Target, D-ribose pyranase from Pseudomonas fluorescens: MKKTPLLNVALSRLIASLGHGDVVVIGDAGLPVPPGVELIDLALTHGVPDFVSTLKVVLSEMQVESHALAKEIFDKQPTALSTLDELNDEGSLGRRDLLSHEQFKVLSRQARAIVRTGECQPYCNIVLVAGVTF

Starting antibody Fv: VH: QVQLVQSGAEVKKPGASVKVSCKASGYTADLRHLNWMRQAPGQGLEWMGWISSLINKTKYADKFQGRVTFTLDTSISTAYMELSRLRSDDTAVYYCARRITFRSQPKEYWGQGTLVTVSS VL: DVVMTQSPLSLPVTLGQPASISCRSSQSLVQSDGVNRLHWYLQKPGQSPQLLIYKASNRFSGVPDRFSGSGSGTDFTLKISRVEAEDVGVYYCMQVLYLPRTFGQGTKLEIK

Here is the predicted structure of the unmutated complex.
């Protein structure tokens, strides 16, 4: 059994296979999944798993050089925003890029995978760009 | 109110190790990201790294990689910094610090500092 | 590592007069959100550092309004409009955009 908090087999395989610059998206339950992009569907029911819990587990094993958010998140103020800002302030998310929601969806087409959560609050979506481990 | 209380001053010989503790007091003393800094006598501040209970991760500044270890004991709200293979230029005051955001306002707490003297 | 350069390193000031401290970063500290990830600290004699200004221009709770921060990108300034005796100590800027987090060398403010 793995000693880390990440138990999900598909996520473990994804993270172990990431190269520098690869894109992973963690999204709310409503985020569209572009054709041809792998979906890792964790959504069980409303709010389960939530966005923040999923993000923390991914960050425990993934090196991140940059992230992107839809700028609309700052207008809607979901509860996840305070944790996103704390992680950013401590350097755990790398450089921050803000996009319109439409630009965010365009970027998501480049993802190695989209990880869908049960999160119901709006704009709880993040693009993570893999950094180097050395 | 959160306080960070550090262990007392230490005198060590070159080649030894030192372990500095940092205990958070208060009912909600979650350590989240706890940062370690040091300050050599008469010198400026230097960031050593952090340990995060939030994402179960540590980050060390490259200068200290391989010599420093951060640990947490969450049952007693205490963080530890262990520095090995001490040299005379490791003589410094070592600080722990954490920052949280509450109602869009930062709260920042520093320990009182721990003097570590490395002398032959 | 991002190099933070403060000027001056020693700042003797007459009580009641203004003071200005410069901090330059080897890399831009602003990102697409418009936020400059630079903080200012004061370390009074015998004390731990204390936060003074966060994100370039925001005064921390309890900091007098005679302290102000300005600047963007690579160039930042801390100003004290009228220096008081309690302002004596060493001022540090710190960048918090990149890891490792790095400090300026410090500016020692003292009363003439």
């Amino acid at each position: 059994m793995k000693k880390t908090p990440l138990l999900n087999v598909a996520l473990s395989r994804l993270i172990a296979s990431l190269g520098h610059g690869d894109v992973v998206v963690i999204g709310d339950a409503g985020l569209p999944v572009p054709p041809g992009v792998e979906l890792i569907d964790l959504a069980l029911t409303h709010g389960v798993p939530d966005f923040v819990s999923t993000l923390k587990v991914v960050l425990s094993e993934m090196q991140v050089e940059s992230h992107a958010l839809a700028k609309e998140i700052f207008d809607k103020q979901p509860t996840a925003l305070s944790t996103l800002d704390e992680l950013n302030d401590e350097g755990s998310l790398g450089r921050r890029d803000l996009l319109s929601h439409e630009q965010f969806k365009v970027l998501s087409r480049q993802a190695r995978a989209i990880v869908r959560t049960g999160e119901c609050q709006p704009y709880c979506n993040i693009v993570l760009v893999a950094g180097v481990t050395f | 109110q959160v306080q960070l209380v550090q262990s007392g001053a230490e005198v060590k010989k070159p080649g030894a190790s030192v372990k500095v503790s940092c205990k958070a007091s208060g009912y909600t003393a979650d350590l989240r990201h706890l940062n370690w800094m040091r300050q050599a006598p008469g010198q400026g501040l230097e960031w050593m790294g952090w340990i995060s209970s939030l994402i179960n991760k540590t980050k060390y500044a490259d200068k200290f990689q391989g010599r420093v270890t951060f640990t947490l004991d969450t049952s007693i709200s205490t963080a530890y910094m262990e520095l090995s293979r001490l040299r005379s230029d490791d003589t410094a005051v070592y600080y722990c610090a954490r920052r949280i955001t509450f109602r869009s306002q930062p709260k920042e707490y520093w320990g009182q500092g721990t003097l570590v003297t490395v002398s032959s | 590592d991002v190099v933070m350069t403060q000027s001056p390193l020693s700042l003797p000031v007459t009580l009641g007069q203004p003071a200005s401290i410069s901090c330059r970063s080897s890399q831009s500290l602003v990102q697409s959100d418009g936020v400059n990830r630079l903080h200012w600290y004061l370390q009074k004699p015998g004390q731990s550092p204390q936060l003074l200004i966060y994100k370039a221009s925001n005064r921390f709770s309890g900091v007098p309004d005679r302290f102000s921060g300005s600047g963007s990108g690579t160039d930042f300034t801390l100003k004290i409009s009228r220096v008081e005796a309690e302002d004596v100590g060493v001022y540090y800027c710190m960048q918090v955009l990149y890891l490792p987090r790095t400090f300026g060398q410090g500016t020692k403010l003292e009363i003439k």

The site spans two helical stretches, around Lys56 and from Asp85 to Glu90, their neighboring loops, and a strand from Arg95 to Leu98. Initially, the heavy chain meets Lys56, Leu59, Glu86 and Leu87, the light chain meets Asp89 and the strand, and both reach Glu90.

Binder residues are always marked heavy or light, and all others belong to the target. Numbering is sequential along each chain. Every structure and binding verdict here comes from computation, not measurement.

## Trial 1

The swap is valine in place of heavy Thr101, a CDR-H3 residue with no consistent target contact. The variant shows essentially unchanged predicted binding, and the starting design remains the baseline.

Valine rests against Ser82, Asp85 and Glu86, while the salt bridge to Asp89 passes from light Lys55 to heavy Arg99. Gains and losses may cancel.

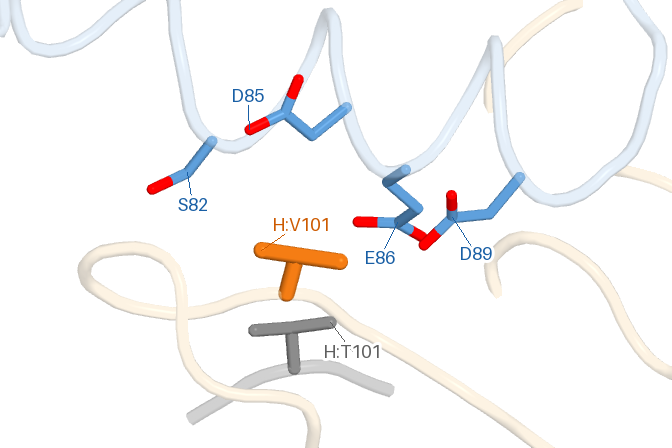
Valine (orange) in place of heavy Thr101 (gray), with target Ser82, Asp85 and Glu86 in blue. Only one of the repeated predictions is pictured each time, with dashes for its possible hydrogen bonds; some don't hold up in repeat predictions, and the text doesn't count them.

## Trial 2

This trial puts glycine in place of heavy His33, phenylalanine in place of heavy Leu54 and threonine in place of light Val96. The histidine contacts Glu90 and Ser92, the leucine lies against Lys56, Glu86 and Leu87, and the valine grazes Asp89. The computed verdict is destabilizing for binding, and the swaps are dropped.

Glycine bonds to Glu90 through its backbone but loses Ser92, and phenylalanine trades Glu86 for Thr83. Either loss could contribute.

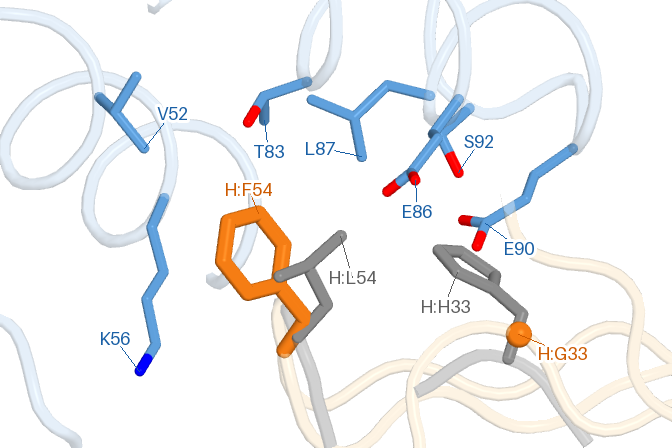
Phenylalanine in place of heavy Leu54 and glycine in place of heavy His33, with target Lys56, Glu86, Glu90 and Ser92.

## Trial 3

Phenylalanine in place of heavy Leu54 now comes alone, replacing the side chain that touches Lys56, Glu86 and Leu87. Predicted affinity is compromised, and the baseline stands.

The ring again reaches Thr83 instead of Glu86. Heavy Arg32 loses its salt bridge to Glu86, and hydrogen bonds to Glu90 and Ser92 disappear, although heavy His33 gains one to Glu86. The extra bulk seems to unsettle neighboring polar contacts in this background.

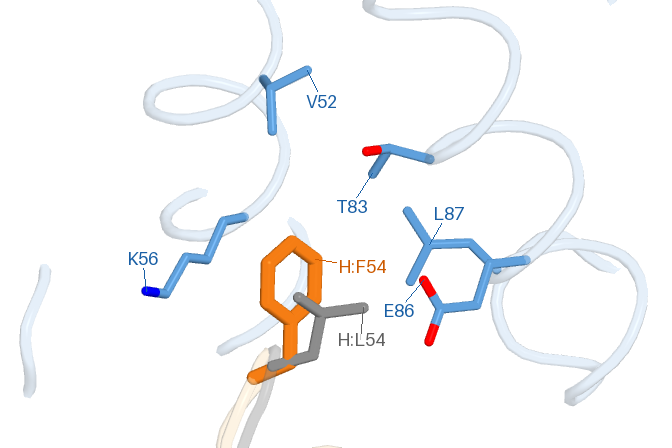
Phenylalanine in place of heavy Leu54, with target Lys56, Thr83, Glu86 and Leu87.

## Trial 4

Glycine goes in place of light Ser32, which hydrogen-bonds to the backbone of Arg96 and Leu98. With this swap, the predicted verdict is improvement, and the variant becomes the baseline.

Glycine pairs with Arg96 backbone to backbone. Having no side chain, it may let CDR-L1 settle more comfortably against the strand.

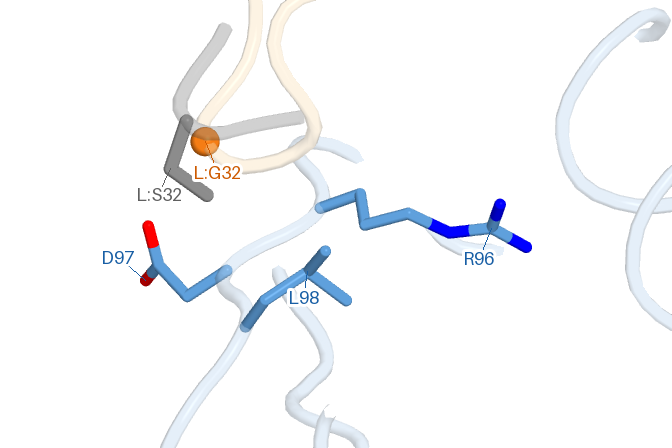
Glycine in place of light Ser32, with target Arg96, Asp97 and Leu98.

## Trial 5

The swaps are histidine in place of heavy Ile55, asparagine in place of light Gly32 and phenylalanine in place of light Asp33. The isoleucine touches Lys56 and Leu59, the glycine bonds to Arg96, and the aspartate contacts Leu98 and forms a salt bridge with Arg96. Modelled binding is severely impaired, and none is kept.

No reliable pose emerges, so new contacts cannot be read. Disturbing both chains' footholds at once may be responsible.

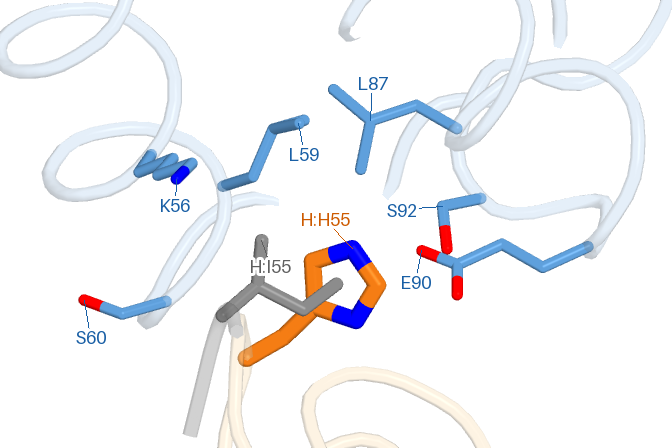
Histidine in place of heavy Ile55, with target Lys56, Leu59 and Ser60.

## Trial 6

Methionine goes in place of light Arg37, whose positive charge lies near that of Arg96. Predicted binding moves in neither direction, and the baseline stays.

Methionine only brushes Asn88 and Asp89. Any relief of repulsion may be offset around Glu90, which gains hydrogen bonds but loses its salt bridge with light Arg101.

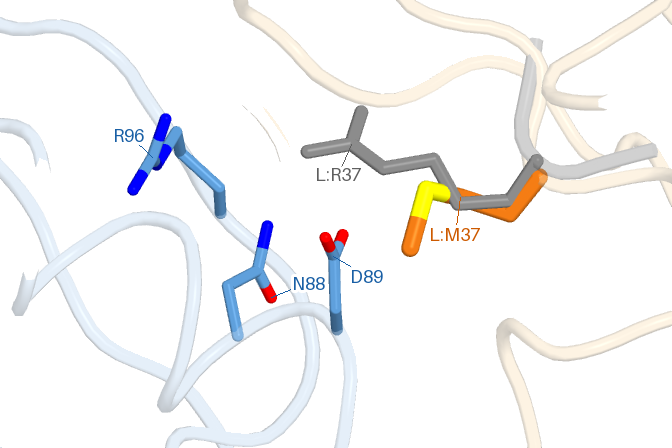
Methionine in place of light Arg37, with target Asn88, Asp89 and Arg96.

## Trial 7

This trial puts proline in place of heavy Thr28, phenylalanine in place of heavy Leu54 and serine in place of heavy Arg103. Only the leucine has regular contacts, with Lys56, Glu86 and Leu87. The variant shows slightly poorer predicted binding and is set aside.

Phenylalanine repeats its shift toward Thr83, and heavy Ile55 loses Lys56. Proline and serine make no lasting contact, so the ring is the likeliest cause, though it is not isolated here.

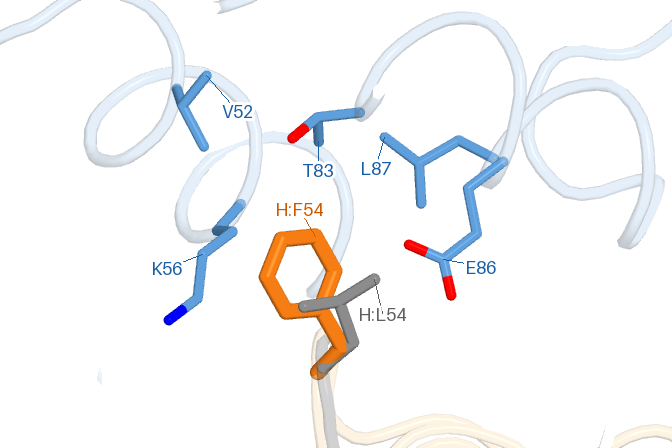
Phenylalanine in place of heavy Leu54, with target Lys56, Thr83 and Leu87.

## Trial 8

The swaps are serine in place of heavy Ala29, leucine in place of light Val30 and serine in place of light Gly32. Only the glycine engages the target, at the Arg96 backbone. The computed verdict is mildly destabilizing, and the baseline holds.

The restored light Ser32 still bonds to Arg96, but light Asp33 leaves Leu98 and approaches the like-charged Asp85. This fits the preference for glycine in trial 4, although the other swaps may contribute.

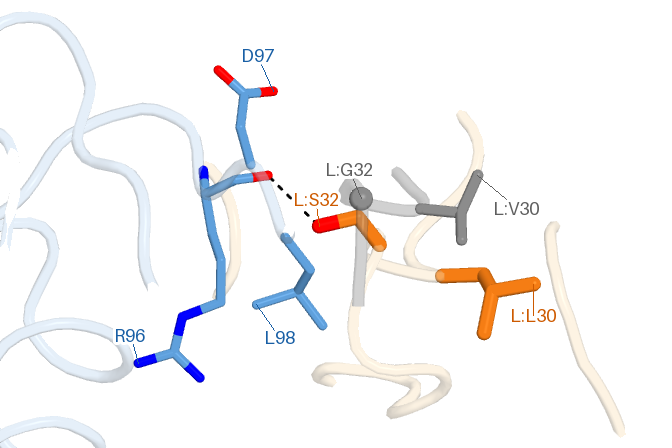
Serine in place of light Gly32 and leucine in place of light Val30, with target Arg96, Asp97 and Leu98.

## Trial 9

Isoleucine goes in place of heavy Leu34, valine in place of heavy Thr101 and phenylalanine in place of light Leu99. Heavy Leu34 has no regular contact, the threonine grazes Asp89, and light Leu99 grazes Gly91. Predicted affinity is improved, and all three swaps enter the baseline.

Valine lies against Ser82, Asp85 and Glu86, with its backbone bonded to Glu86. Phenylalanine rests on Gly91, where the absent side chain leaves room for a ring, and isoleucine stays off the target. Closer packing plausibly helps, but valine alone is neutral in trial 1, so no single swap can be credited.

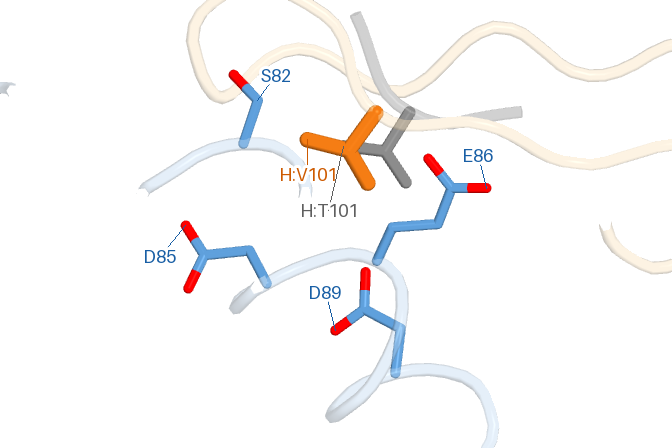
Valine in place of heavy Thr101, with target Ser82, Asp85, Glu86 and Asp89.

## Trial 10

CDR-H2 receives asparagine in place of heavy Ser52 and aspartate in place of both heavy Leu54 and heavy Asn56. In this baseline the serine has no stable contact, the leucine lightly touches Lys56, Glu86 and Leu87, and heavy Asn56 skims Pro5 and Ser60. Modelled binding is impaired, and the swaps are discarded.

Heavy Asp54 forms a salt bridge with Lys56 and heavy Asn52 bonds to Glu90, but heavy Arg32 loses its bridge to Glu86 and heavy Asn35 its bond to Glu90. Added negative charge near an acidic helix may cost more than the new pairing returns.

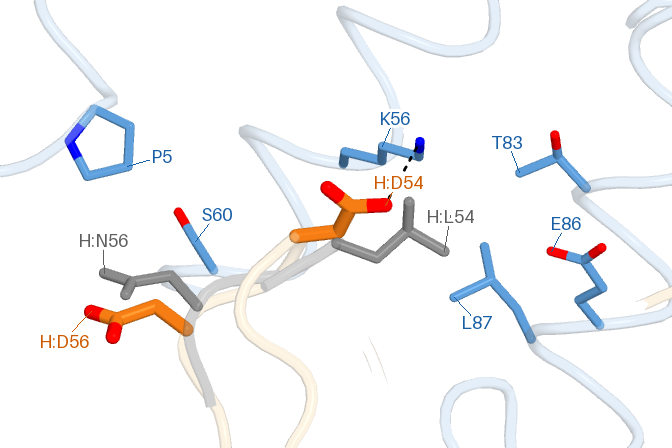
Aspartate in place of heavy Leu54 and heavy Asn56, with target Lys56, Ser60 and Glu86.

## Trial 11

The swaps are leucine in place of light Val30, threonine in place of light Val96 and phenylalanine in place of light Arg101. The first valine has no regular contact, the second grazes Asp89, and the arginine bonds to the backbone of Asp89 and Glu90. With these introduced, the predicted verdict is improvement, and all three join the baseline.

Phenylalanine only skims Glu90 and Gly91, and the other two make no lasting contact. Elsewhere, heavy Ser52 bonds to Glu90 and heavy Lys59 to Gln63, while some other contacts lapse. The local contacts do not explain the gain, which may reflect a resettled interface.

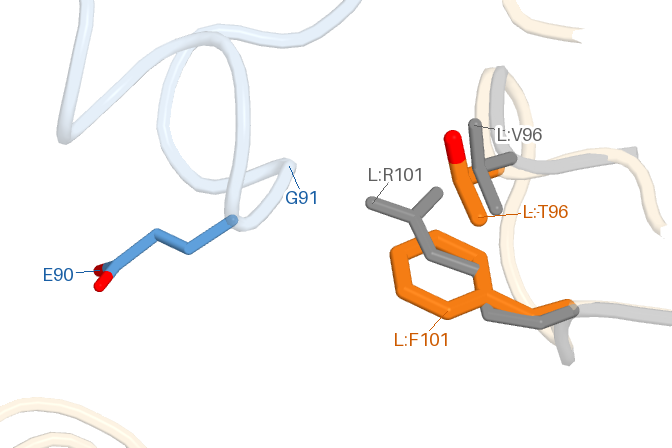
Phenylalanine in place of light Arg101 and threonine in place of light Val96, with target Glu90 and Gly91 and the old binder overlaid on the new pose.

## Trial 12

Tyrosine goes in place of both heavy His33 and heavy Trp50, and methionine in place of heavy Lys59. The histidine rests on Glu90, the tryptophan bonds to its backbone, and the lysine bonds to Gln63. Predicted binding stays about level, so the baseline is retained.

Both tyrosines hydrogen-bond to Ser92, and heavy Tyr33 lies against Leu87 and Glu90, while methionine gives up the Gln63 bond. This looks like an even exchange.

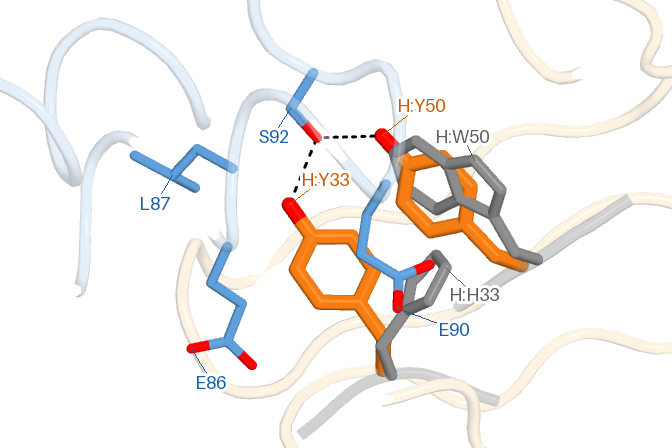
Tyrosine in place of heavy His33 and heavy Trp50, with target Leu87, Glu90 and Ser92.

## Trial 13

This trial puts asparagine in place of both heavy Lys59 and light Arg37, and tryptophan in place of light Tyr98. The lysine hydrogen-bonds to Gln63, the arginine now to Asn88 and the Asp89 backbone, and the tyrosine to Arg95. The variant shows about the same predicted binding and is not carried forward.

Neither asparagine holds a contact and tryptophan merely brushes Arg95, which gains a bond from the light Leu30 backbone. The lost bonds may be worth little because water can replace them.

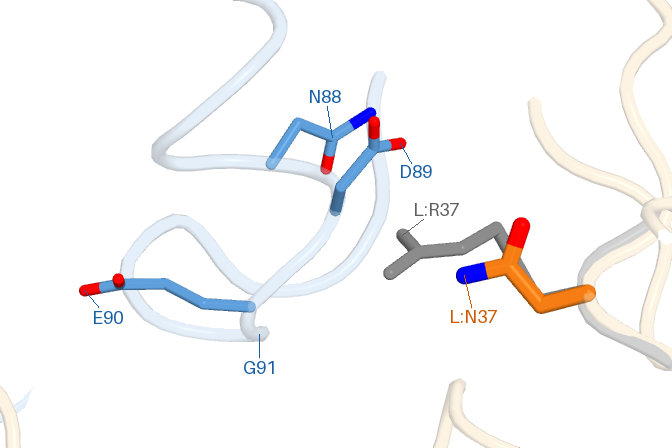
Asparagine in place of light Arg37, with target Asn88 and Asp89.

## Trial 14

The swaps are threonine in place of heavy Val101, leucine in place of heavy Arg103 and tyrosine in place of light Arg37. The old residues respectively rest on Glu86, graze Asp85, and bond to Asn88 and Asp89. The computed verdict is strongly destabilizing, and the baseline stands.

Threonine shifts to Asp89, leucine grazes Ser82, and tyrosine holds only Asn88. Heavy Leu54 and heavy Ile55 both lose Lys56. Since light Arg37 is replaceable in earlier trials, its lost bonds seem a less likely cause than this wider displacement.

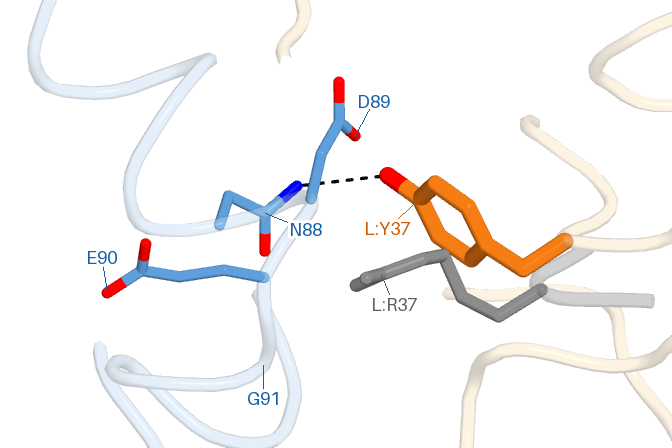
Tyrosine in place of light Arg37, with target Asn88, Asp89 and Glu90.

## Trial 15

Phenylalanine goes in place of heavy Leu54, and methionine in place of both light Gln31 and light Arg37. The leucine touches Lys56, Glu86 and Leu87, the glutamine lies along Arg96 and bonds to its backbone, and the arginine holds Asn88 and Asp89. Predicted affinity is essentially unaltered, and the baseline stays.

Phenylalanine again trades Glu86 for Thr83, and light Met37 makes only glancing contact. Light Met31 lies against both Arg95 and Arg96, and heavy Arg32 gains a salt bridge with Glu90. These additions may offset the ring's cost.

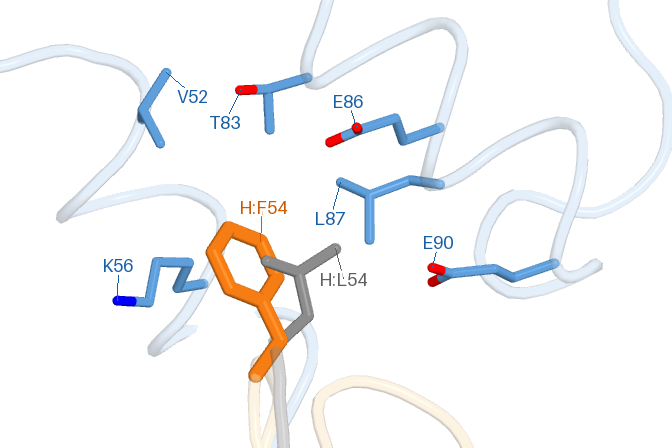
Phenylalanine in place of heavy Leu54, with target Lys56, Thr83, Glu86 and Leu87.

## Trial 16

This trial puts tyrosine in place of heavy Arg103, and leucine in place of both light Gln31 and light Phe99. The arginine grazes Asp85, the glutamine bonds to Arg96, and the phenylalanine covers Gly91. With these introduced, the predicted verdict is severe impairment, and none is kept.

The binder has no dependable placement, leaving the cause uncertain. Weakening the strand and Gly91 contacts together is one possibility.

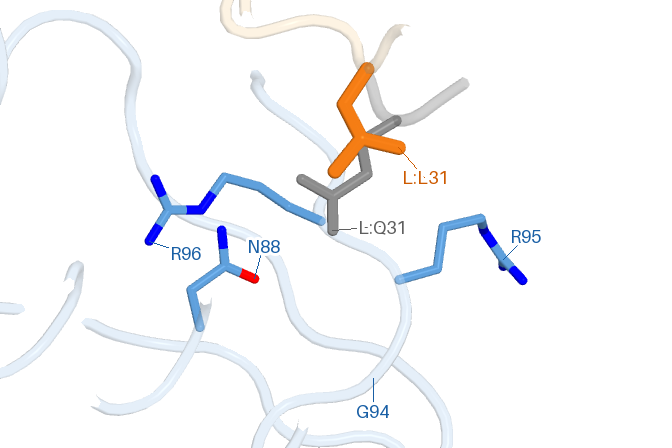
Leucine in place of light Gln31, with target Arg95 and Arg96.

## Trial 17

The swaps are lysine in place of heavy Arg32, histidine in place of heavy Trp50 and tyrosine in place of heavy Leu54. The arginine pairs with Glu86, the tryptophan bonds to the Glu90 backbone, and the leucine touches Lys56, Glu86 and Leu87. Modelled binding is impaired, and the baseline holds.

Lysine preserves the salt bridge, but the smaller histidine scarcely reaches Glu90. Tyrosine shifts toward Thr83 as phenylalanine does, and heavy Ile55 loses Lys56. Either ring swap could account for the decline.

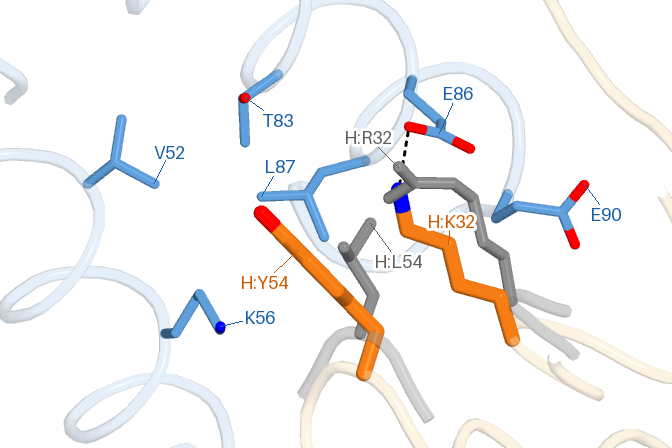
Tyrosine in place of heavy Leu54 and lysine in place of heavy Arg32, with target Lys56, Thr83 and Glu86.

## The resulting design and the target's preferences

The best design is that of trial 11: VH: QVQLVQSGAEVKKPGASVKVSCKASGYTADLRHINWMRQAPGQGLEWMGWISSLINKTKYADKFQGRVTFTLDTSISTAYMELSRLRSDDTAVYYCARRIVFRSQPKEYWGQGTLVTVSS VL: DVVMTQSPLSLPVTLGQPASISCRSSQSLLQGDGVNRLHWYLQKPGQSPQLLIYKASNRFSGVPDRFSGSGSGTDFTLKISRVEAEDVGVYYCMQTLYFPFTFGQGTKLEIK

It carries the swaps of trials 4, 9 and 11 and is predicted to bind far better than the starting design, with a confidently modelled interface.

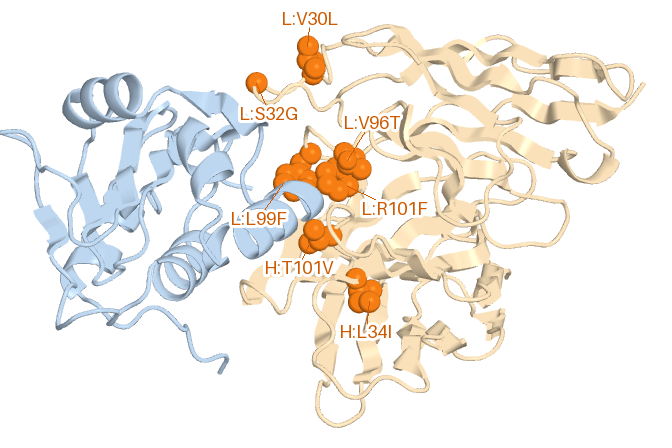
The final complex, with the target pale blue, the binder pale orange and side chains that differ from the start as orange spheres.

On the helices, the predictions favor moderately sized aliphatic side chains: heavy Leu54 and heavy Ile55 across Lys56, Leu59 and Leu87, and heavy Val101 on Glu86. Positive charges and hydrogen-bond donors serve the acidic residues, with heavy Arg32 at Glu86, light Lys55 at Asp89, and heavy Trp50 and heavy Ser52 at Glu90, which heavy His33 also covers.

At the strand, they favor glycine at light position 32, the only gain traced to a single swap, flanked by light Gln31 and light Asp33 against Arg96. Near Gly91 they favor phenylalanines at light positions 99 and 101, though each is supported only as part of a group. The hydrogen bonds of heavy Lys59, light Arg37 and light Tyr98 appear dispensable.

The predictions argue against aromatic bulk at heavy position 54, which at best breaks even alongside other swaps. Less certainly, they disfavor added acidic residues in CDR-H2 and combined swaps that loosen several footholds at once. A new salt bridge or hydrogen bond does not by itself ensure better predicted binding, because contacts elsewhere can be lost in exchange.